Designing a minibinder against a bacterial excinuclease ABC C subunit domain protein

The binder covers a surface of helices, strands and loops on its target, a bacterial excinuclease ABC C subunit domain protein. Part of this surface is rich in arginines, and part offers aromatic rings and a methionine.

Target sequence: METSESRGPCSLYILYSEEADRYYAGISRDPYRRLAFHNSMERGFTSRYRPWKLLYVKEYPSRIEAQRAEKKVKSWKSRKMTEKVIKGELSV

Starting binder, 88 residues: QLKFDESNPTEETMRRQFEAMKREMEKEYERMKREGKSEEELRYARNAIAYAEKEFRELQAEYRENPTEEELYDLVDALRAMYPIVNQ

Predicted complex (target, then binder):
């Protein structure tokens, strides 16, 4: 979808759950609000993933760019690659 | 087997999909009761349903106050985060 309205910034975020030893990648204009959401919802249903920690945030000029980065991270299906992004060793 | 469809989003399609997700959460809550989950687990589940609804209604109100594509996609992105939780 192509539009001419202001896009505003949007962030790629990556969460980690120590209990589940799992990562979750998503996008949001407010990644801290989204972190609070994951911790509230996951606590109530199938609570084995709580608590989530926000390990990575990168802001992009638009949702389209954030979404491209999210898709790239998810396409690897690789913990090692995800960890490299978090550490700043791999740019997205 | 609830599928989130974010194509051609509108406030109404997001509202309908939120209600479908809420119904699935309510079904899961009833399942937890039948399985004999503790009172604490049941309380957390009820609170999660309430939290999801509060979050959706707040984002919906923000959209209605300033109905931009950015605010609409806040609703989309929230639902995209909600759906995997109820499908597990």
């Amino acid at each position: 979808m192509e539009t001419s309205e202001s896009r505003g910034p949007c962030s790629l975020y990556i969460l980690y759950s120590e209990e589940a030893d799992r990562y979750y990648a998503g996008i949001s204009r407010d990644p801290y609000r989204r972190l609070a959401f994951h911790n509230s919802m996951e606590r109530g249903f199938t609570s084995r993933y709580r608590p989530w920690k926000l390990l990575y945030v990168k802001e992009y000029p638009s949702r389209i760019e954030a979404q491209r980065a999210e898709k790239k991270v998810k396409s690897w299906k690789s913990r090692k690659m995800t960890e490299k992004v978090i550490k700043g060793e791999l740019s997205v | 087997q609830l599928k989130f469809d974010e194509s051609n989003p509108t406030e109404e399609t997001m509202r309908r999909q939120f209600e479908a997700m809420k119904r699935e959460m309510e079904k899961e809550y009833e399942r937890m009761k039948r399985e004999g989950k503790s009172e604490e687990e049941l309380r957390y589940a009820r609170n999660a349903i309430a939290y999801a609804e509060k979050e959706f209604r707040e984002l919906q109100a923000e959209y209605r106050e300033n109905p931009t594509e950015e605010e609409l996609y806040d609703l989309v992105d929230a639902l995209r985060a909600m759906y995997p939780i109820v499908n597990q």

All structures here are computed, and every effect on binding is estimated from those models rather than measured.

The binder mainly uses helices 2 and 3. Its acidic side chains meet target R29, R33, R34 and R63, while nonpolar ones rest against target F37, M41 and F45. Each mutant is built from, and compared with, the best design so far. Substitutions are always in the binder, and target residues are marked as such.

Choose one label for E69H: beneficial, detrimental or neutral?

Prediction: Neutral. E69, in helix 3, only grazes target M1, and histidine lies just as loosely near target T3 and S6. Neither seems to contribute much, and the starting design stays.

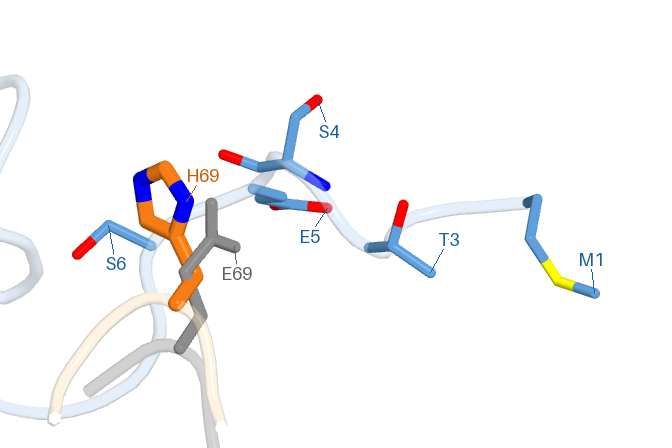
E69H near target M1, T3 and S6, with the old side chain gray, the new one orange and target residues blue. Throughout, dashed lines are the polar contacts of just the one model drawn; the text counts only contacts that most of the models share.

How does A45Y with A78E change affinity for the target?

Prediction: Probably lowers it greatly. A45 in helix 2 rests against target F45, and A78 in helix 3 brushes target R34. The mutant cannot be placed reliably on the target. Either larger side chain might crowd the interface, but their effects cannot be separated.

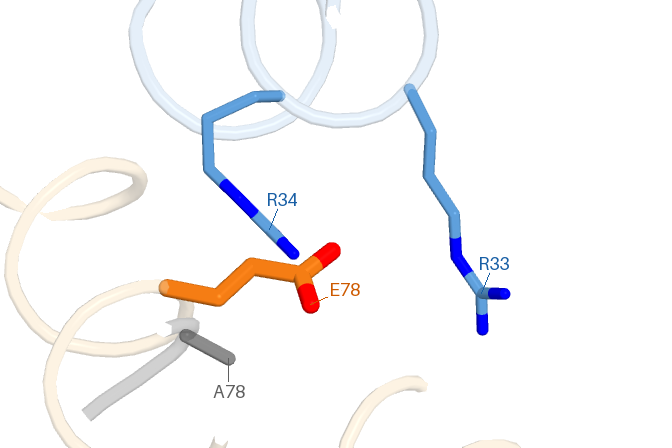
A78E overlaid on the earlier design's pose, beside target R33 and R34.

Briefly: what does E71F with D74S do to binding?

Prediction: Impairs it. Both original helix 3 residues form salt bridges with target R29, and neither replacement carries a charge. The mutant's position is uncertain, so the loss of that attraction is only a plausible explanation.

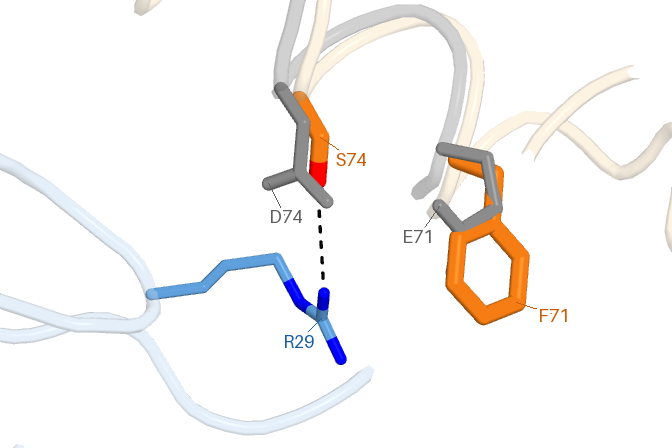
E71F and D74S beside target R29.

Verdict on E6Q with E62D?

Prediction: Neutral. Loop residue E6 gives up its salt bridge with target R63, and glutamine only skims target R63 and Q67. In helix 2, the shorter D62 hardly reaches target R33, which E62 paired with. Binder R80 also comes near the like charge of target K74. Both bridges appear dispensable here, but the substitutions are not kept.

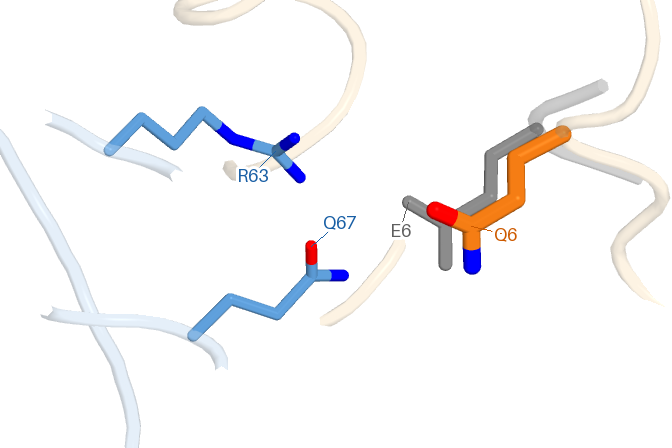
E6Q beside target R63 and Q67.

Is the mutant with E70V and A81Y worse at binding the target than the best design so far?

Prediction: Yes, far worse. In helix 3, binder E70 lies against target R7 and R29 and hydrogen bonds to the backbone of target G8, while A81 meets target F37. Valine cannot make that hydrogen bond, and tyrosine may be too bulky, but there is no dependable model of the complex to settle the cause.

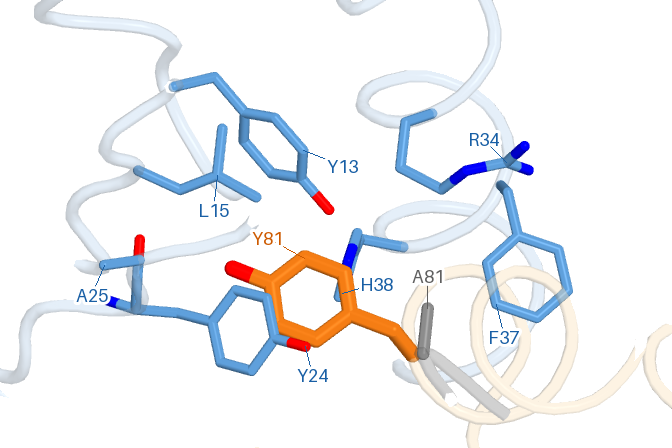
A81Y overlaid on the earlier design's pose, among target Y13, Y24, R34, F37 and H38.

Could you check whether E70A with A81P gives the target a stronger partner than the best design so far?

Prediction: No, a much weaker one. The same positions change, and again no convincing arrangement emerges. Alanine cannot keep the hydrogen bond to target G8. Proline lacks a backbone amide hydrogen and may distort helix 3 where it meets target F37.

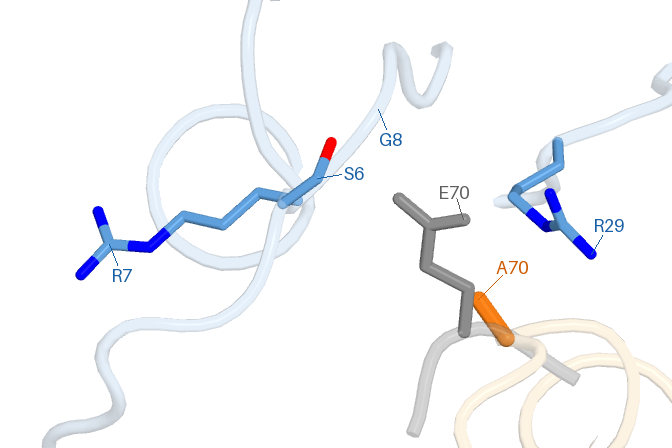
E70A overlaid on the earlier design's pose, near target S6, R7, G8 and R29.

Which label fits D77Q: beneficial, detrimental or neutral?

Prediction: Strongly detrimental. D77 in helix 3 forms a salt bridge with target R63, and with the longer, uncharged glutamine the binder finds no well-defined position. Because this substitution stands alone, it suggests that the aspartate is an anchor.

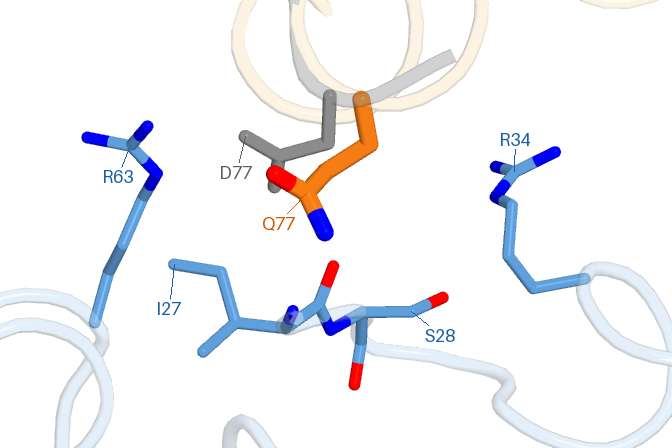
D77Q overlaid on the earlier design's pose, near target I27, S28, R34 and R63.

How does A48K change affinity for the target?

Prediction: Probably raises it. A48 in helix 2 touches target M41, G44 and F45, whereas lysine keeps only target M41, against which its long hydrocarbon stem can lie. Target F45 leaves binder M25, E28 and I49 for E40 and Y44, and binder A81 reaches target Y24. The gain may come from this wider rearrangement. A48K is carried forward.

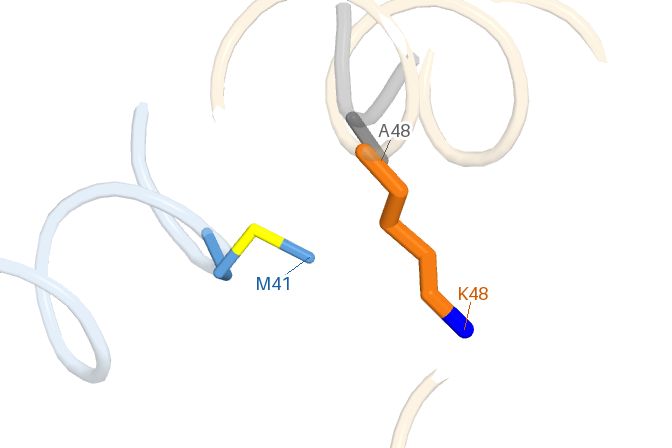
A48K beside target M41, with the old binder overlaid on the new pose.

Briefly: A81D and binding?

Prediction: No appreciable effect. Aspartate keeps alanine's contact with target Y24 and adds hydrogen bonds to target Y13 and Y24 and a salt bridge with target R34. Binder E40 loses touch with target F45. The cost of stripping water from a charged group may offset the new bonds, and the substitution is not kept.

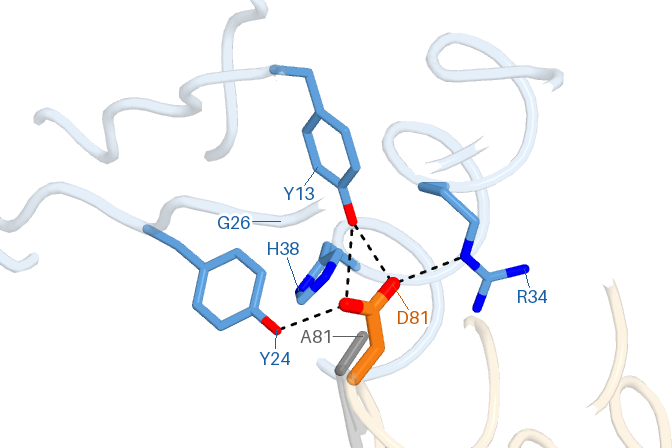
A81D among target Y13, Y24, R34 and H38.

Verdict on E70A with P84A?

Prediction: Beneficial. Binder E70 now touches target S6 and R29, and alanine retains the latter. Position 84 rests on target Y24 before and after. Binder A52 gains contact with target M41 and I85 with target F37, while E40 leaves target F45 and A81 leaves target Y24. Removing a proline may steady helix 3, although neither substitution is tested alone. Both are carried forward, and their success makes A81P the likelier culprit in the earlier pairing with E70A.

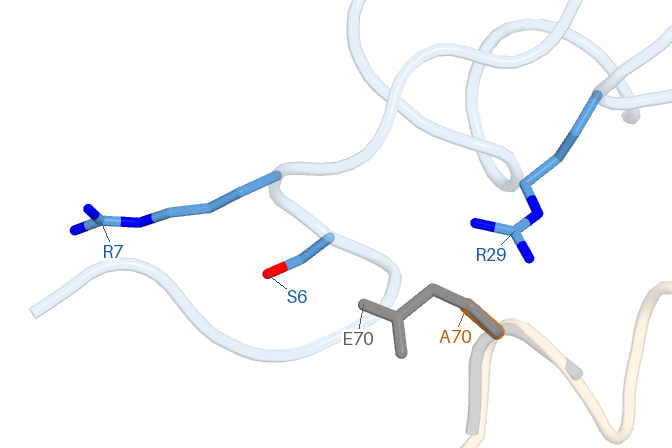
E70A near target S6, R7 and R29.

Is the mutant with Y44E and A78F worse at binding the target than the best design so far?

Prediction: Yes, much worse. Position 44 in helix 2 still touches target G44 but loses its aromatic ring. Where A78 only brushed target R34, phenylalanine presses against target R34 and F37, and binder E71 loses its salt bridge with target R29. The missing ring, the added bulk or both could be responsible.

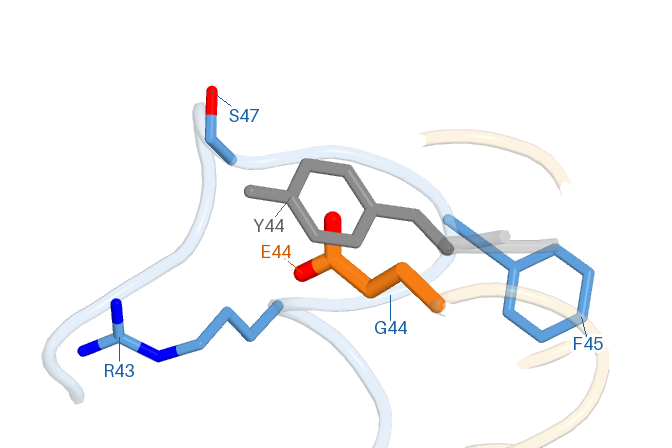
Y44E near target R43, G44, F45 and S47.

Could you check whether N66A with A81D gives the target a stronger partner than the best design so far?

Prediction: Yes, a stronger partner. Loop position 66 has no lasting contact with the target in either form. A81 makes only glancing contacts, whereas aspartate hydrogen bonds to target Y13 and Y24, sits against target Y24 and H38, and pairs with target R34. Binder E40 regains target F45 and I85 meets target E42. The salt bridges from E6 to target R63 and from E71 to target R29 disappear, as does the contact of Y73 with target E5.

A81D alone was neutral earlier, so the gain may reflect N66A or the changed background of E70A and P84A. Both new substitutions are carried forward.

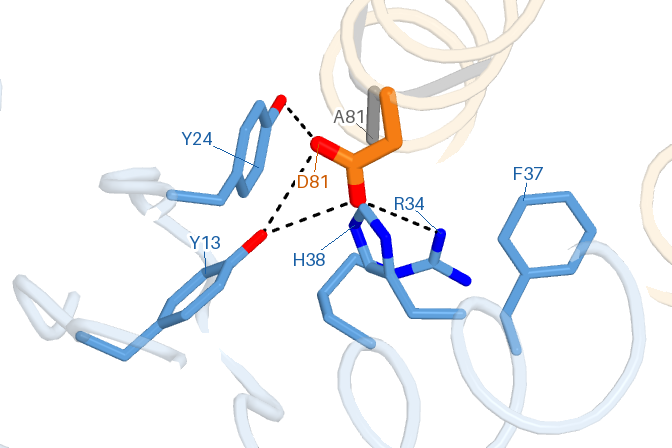
A81D among target Y13, Y24, R34, F37 and H38.

Choose one label for E69R with D81L: beneficial, detrimental or neutral?

Prediction: Strongly detrimental. Position 69 only grazes target S4 either way. Leucine lies against target Y24, R34 and H38 without aspartate's polar bonds. Binder A52 loses target M41 and I85 loses target E42, although E40, Y44 and D77 gain contacts with target R48, E42 and I27, respectively. Branched leucine may fit poorly, or an added arginine may be unwelcome near this positive surface.

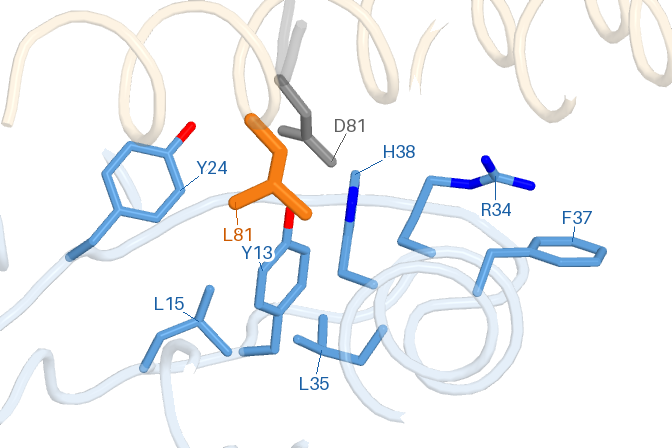
D81L among target Y13, Y24, R34, F37 and H38.

How does D81M change affinity for the target?

Prediction: Probably leaves it unchanged. Methionine gives up the hydrogen bonds and salt bridge but nestles among target Y13, Y24, R34, F37 and H38, and binder N47 gains contact with target F45. Flexible nonpolar packing seems able to replace the polar bonds, so their loss alone is unlikely to explain the previous mutant. D81 stays.

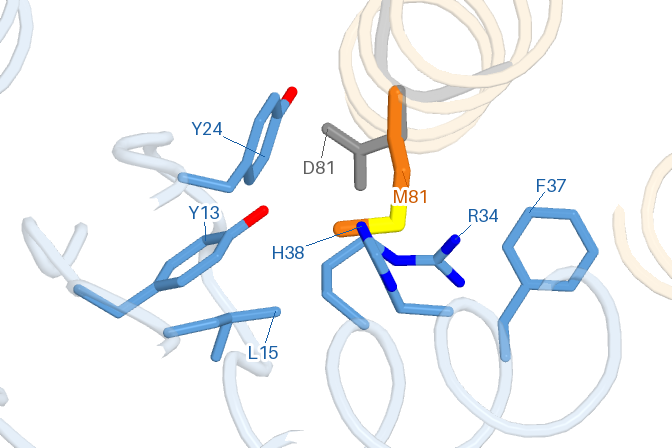
D81M among target Y13, Y24, R34, F37 and H38.

Briefly: what does E62K with A78V do to binding?

Prediction: Impairs it severely. Lysine replaces the salt bridge to target R33 with a like charge, and valine reaches target F37, where alanine only brushed target R34. Binder L59 leaves target R33, and D81 loses its hydrogen bond to target Y13 and its packing against target Y24. New contacts from Y51 and I85 to target F37, and from D81 to target H38, do not compensate. Since E62D was tolerated, repulsion or crowding at position 78 seems a likelier cause than the missing bridge.

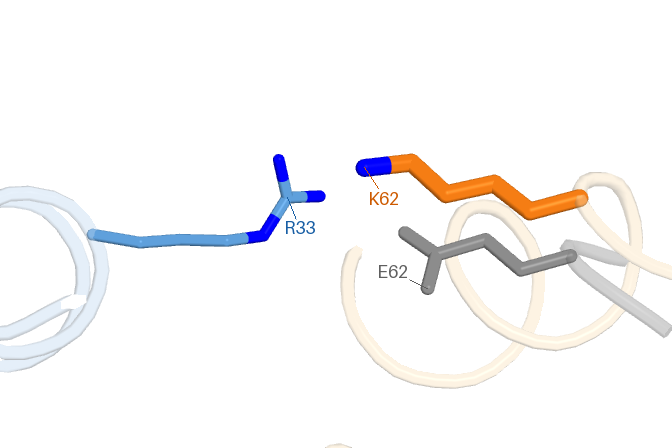
E62K beside target R33.

Verdict on E58Y?

Prediction: Strongly detrimental. E58 in helix 2 has only slight contact with target R33 at this stage. Tyrosine lies against that arginine, which loses both its contact with binder L59 and its salt bridge with E62. Binder E69 hydrogen bonds to target T3 but nears the like charge of target E5, and D77 gains contact with target I27. The ring appears to displace the arginine's better partners.

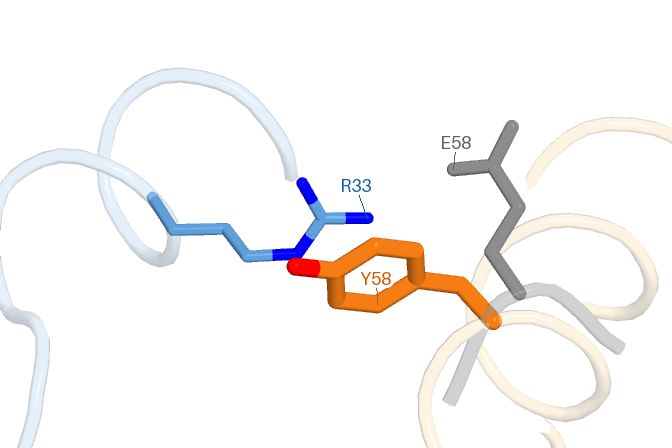
E58Y beside target R33.

The best design overall carries A48K, N66A, E70A, A81D and P84A, and is predicted to bind far better than the starting design.

Final sequence: QLKFDESNPTEETMRRQFEAMKREMEKEYERMKREGKSEEELRYARNKIAYAEKEFRELQAEYREAPTEAELYDLVDALRDMYAIVNQ

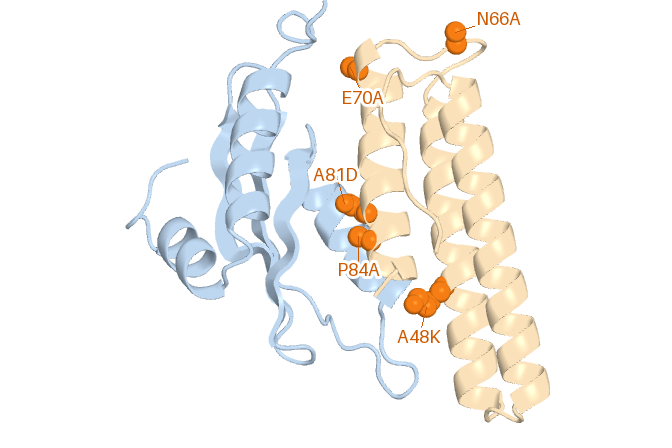
The final complex, with the target pale blue, the binder pale orange and side chains that differ from the start as orange spheres.

For this target, the predictions favor acidic side chains facing the arginines: D77 at target R63, D74 at target R29, E55 at target R33 and R34, and E62, supported by nonpolar L59, at target R33. The evidence is clearest for D77, while the bridges from E6 and E71 appear expendable. Lysine is favored at position 48, where it joins Y51, A52 and I85 around target M41, with Y44 covering target F45 and M82 covering target F37.

Position 81 accepts either aspartate for polar bonds or methionine for flexible packing, and alanines at 70 and 84 are favored as a pair. The predictions argue against glutamine at 77 and tyrosine at 58. With less certainty, because these substitutions came in pairs, they also favor keeping positions 45 and 78 small and avoiding a positive charge at 62 or 69 and proline, tyrosine or leucine at 81.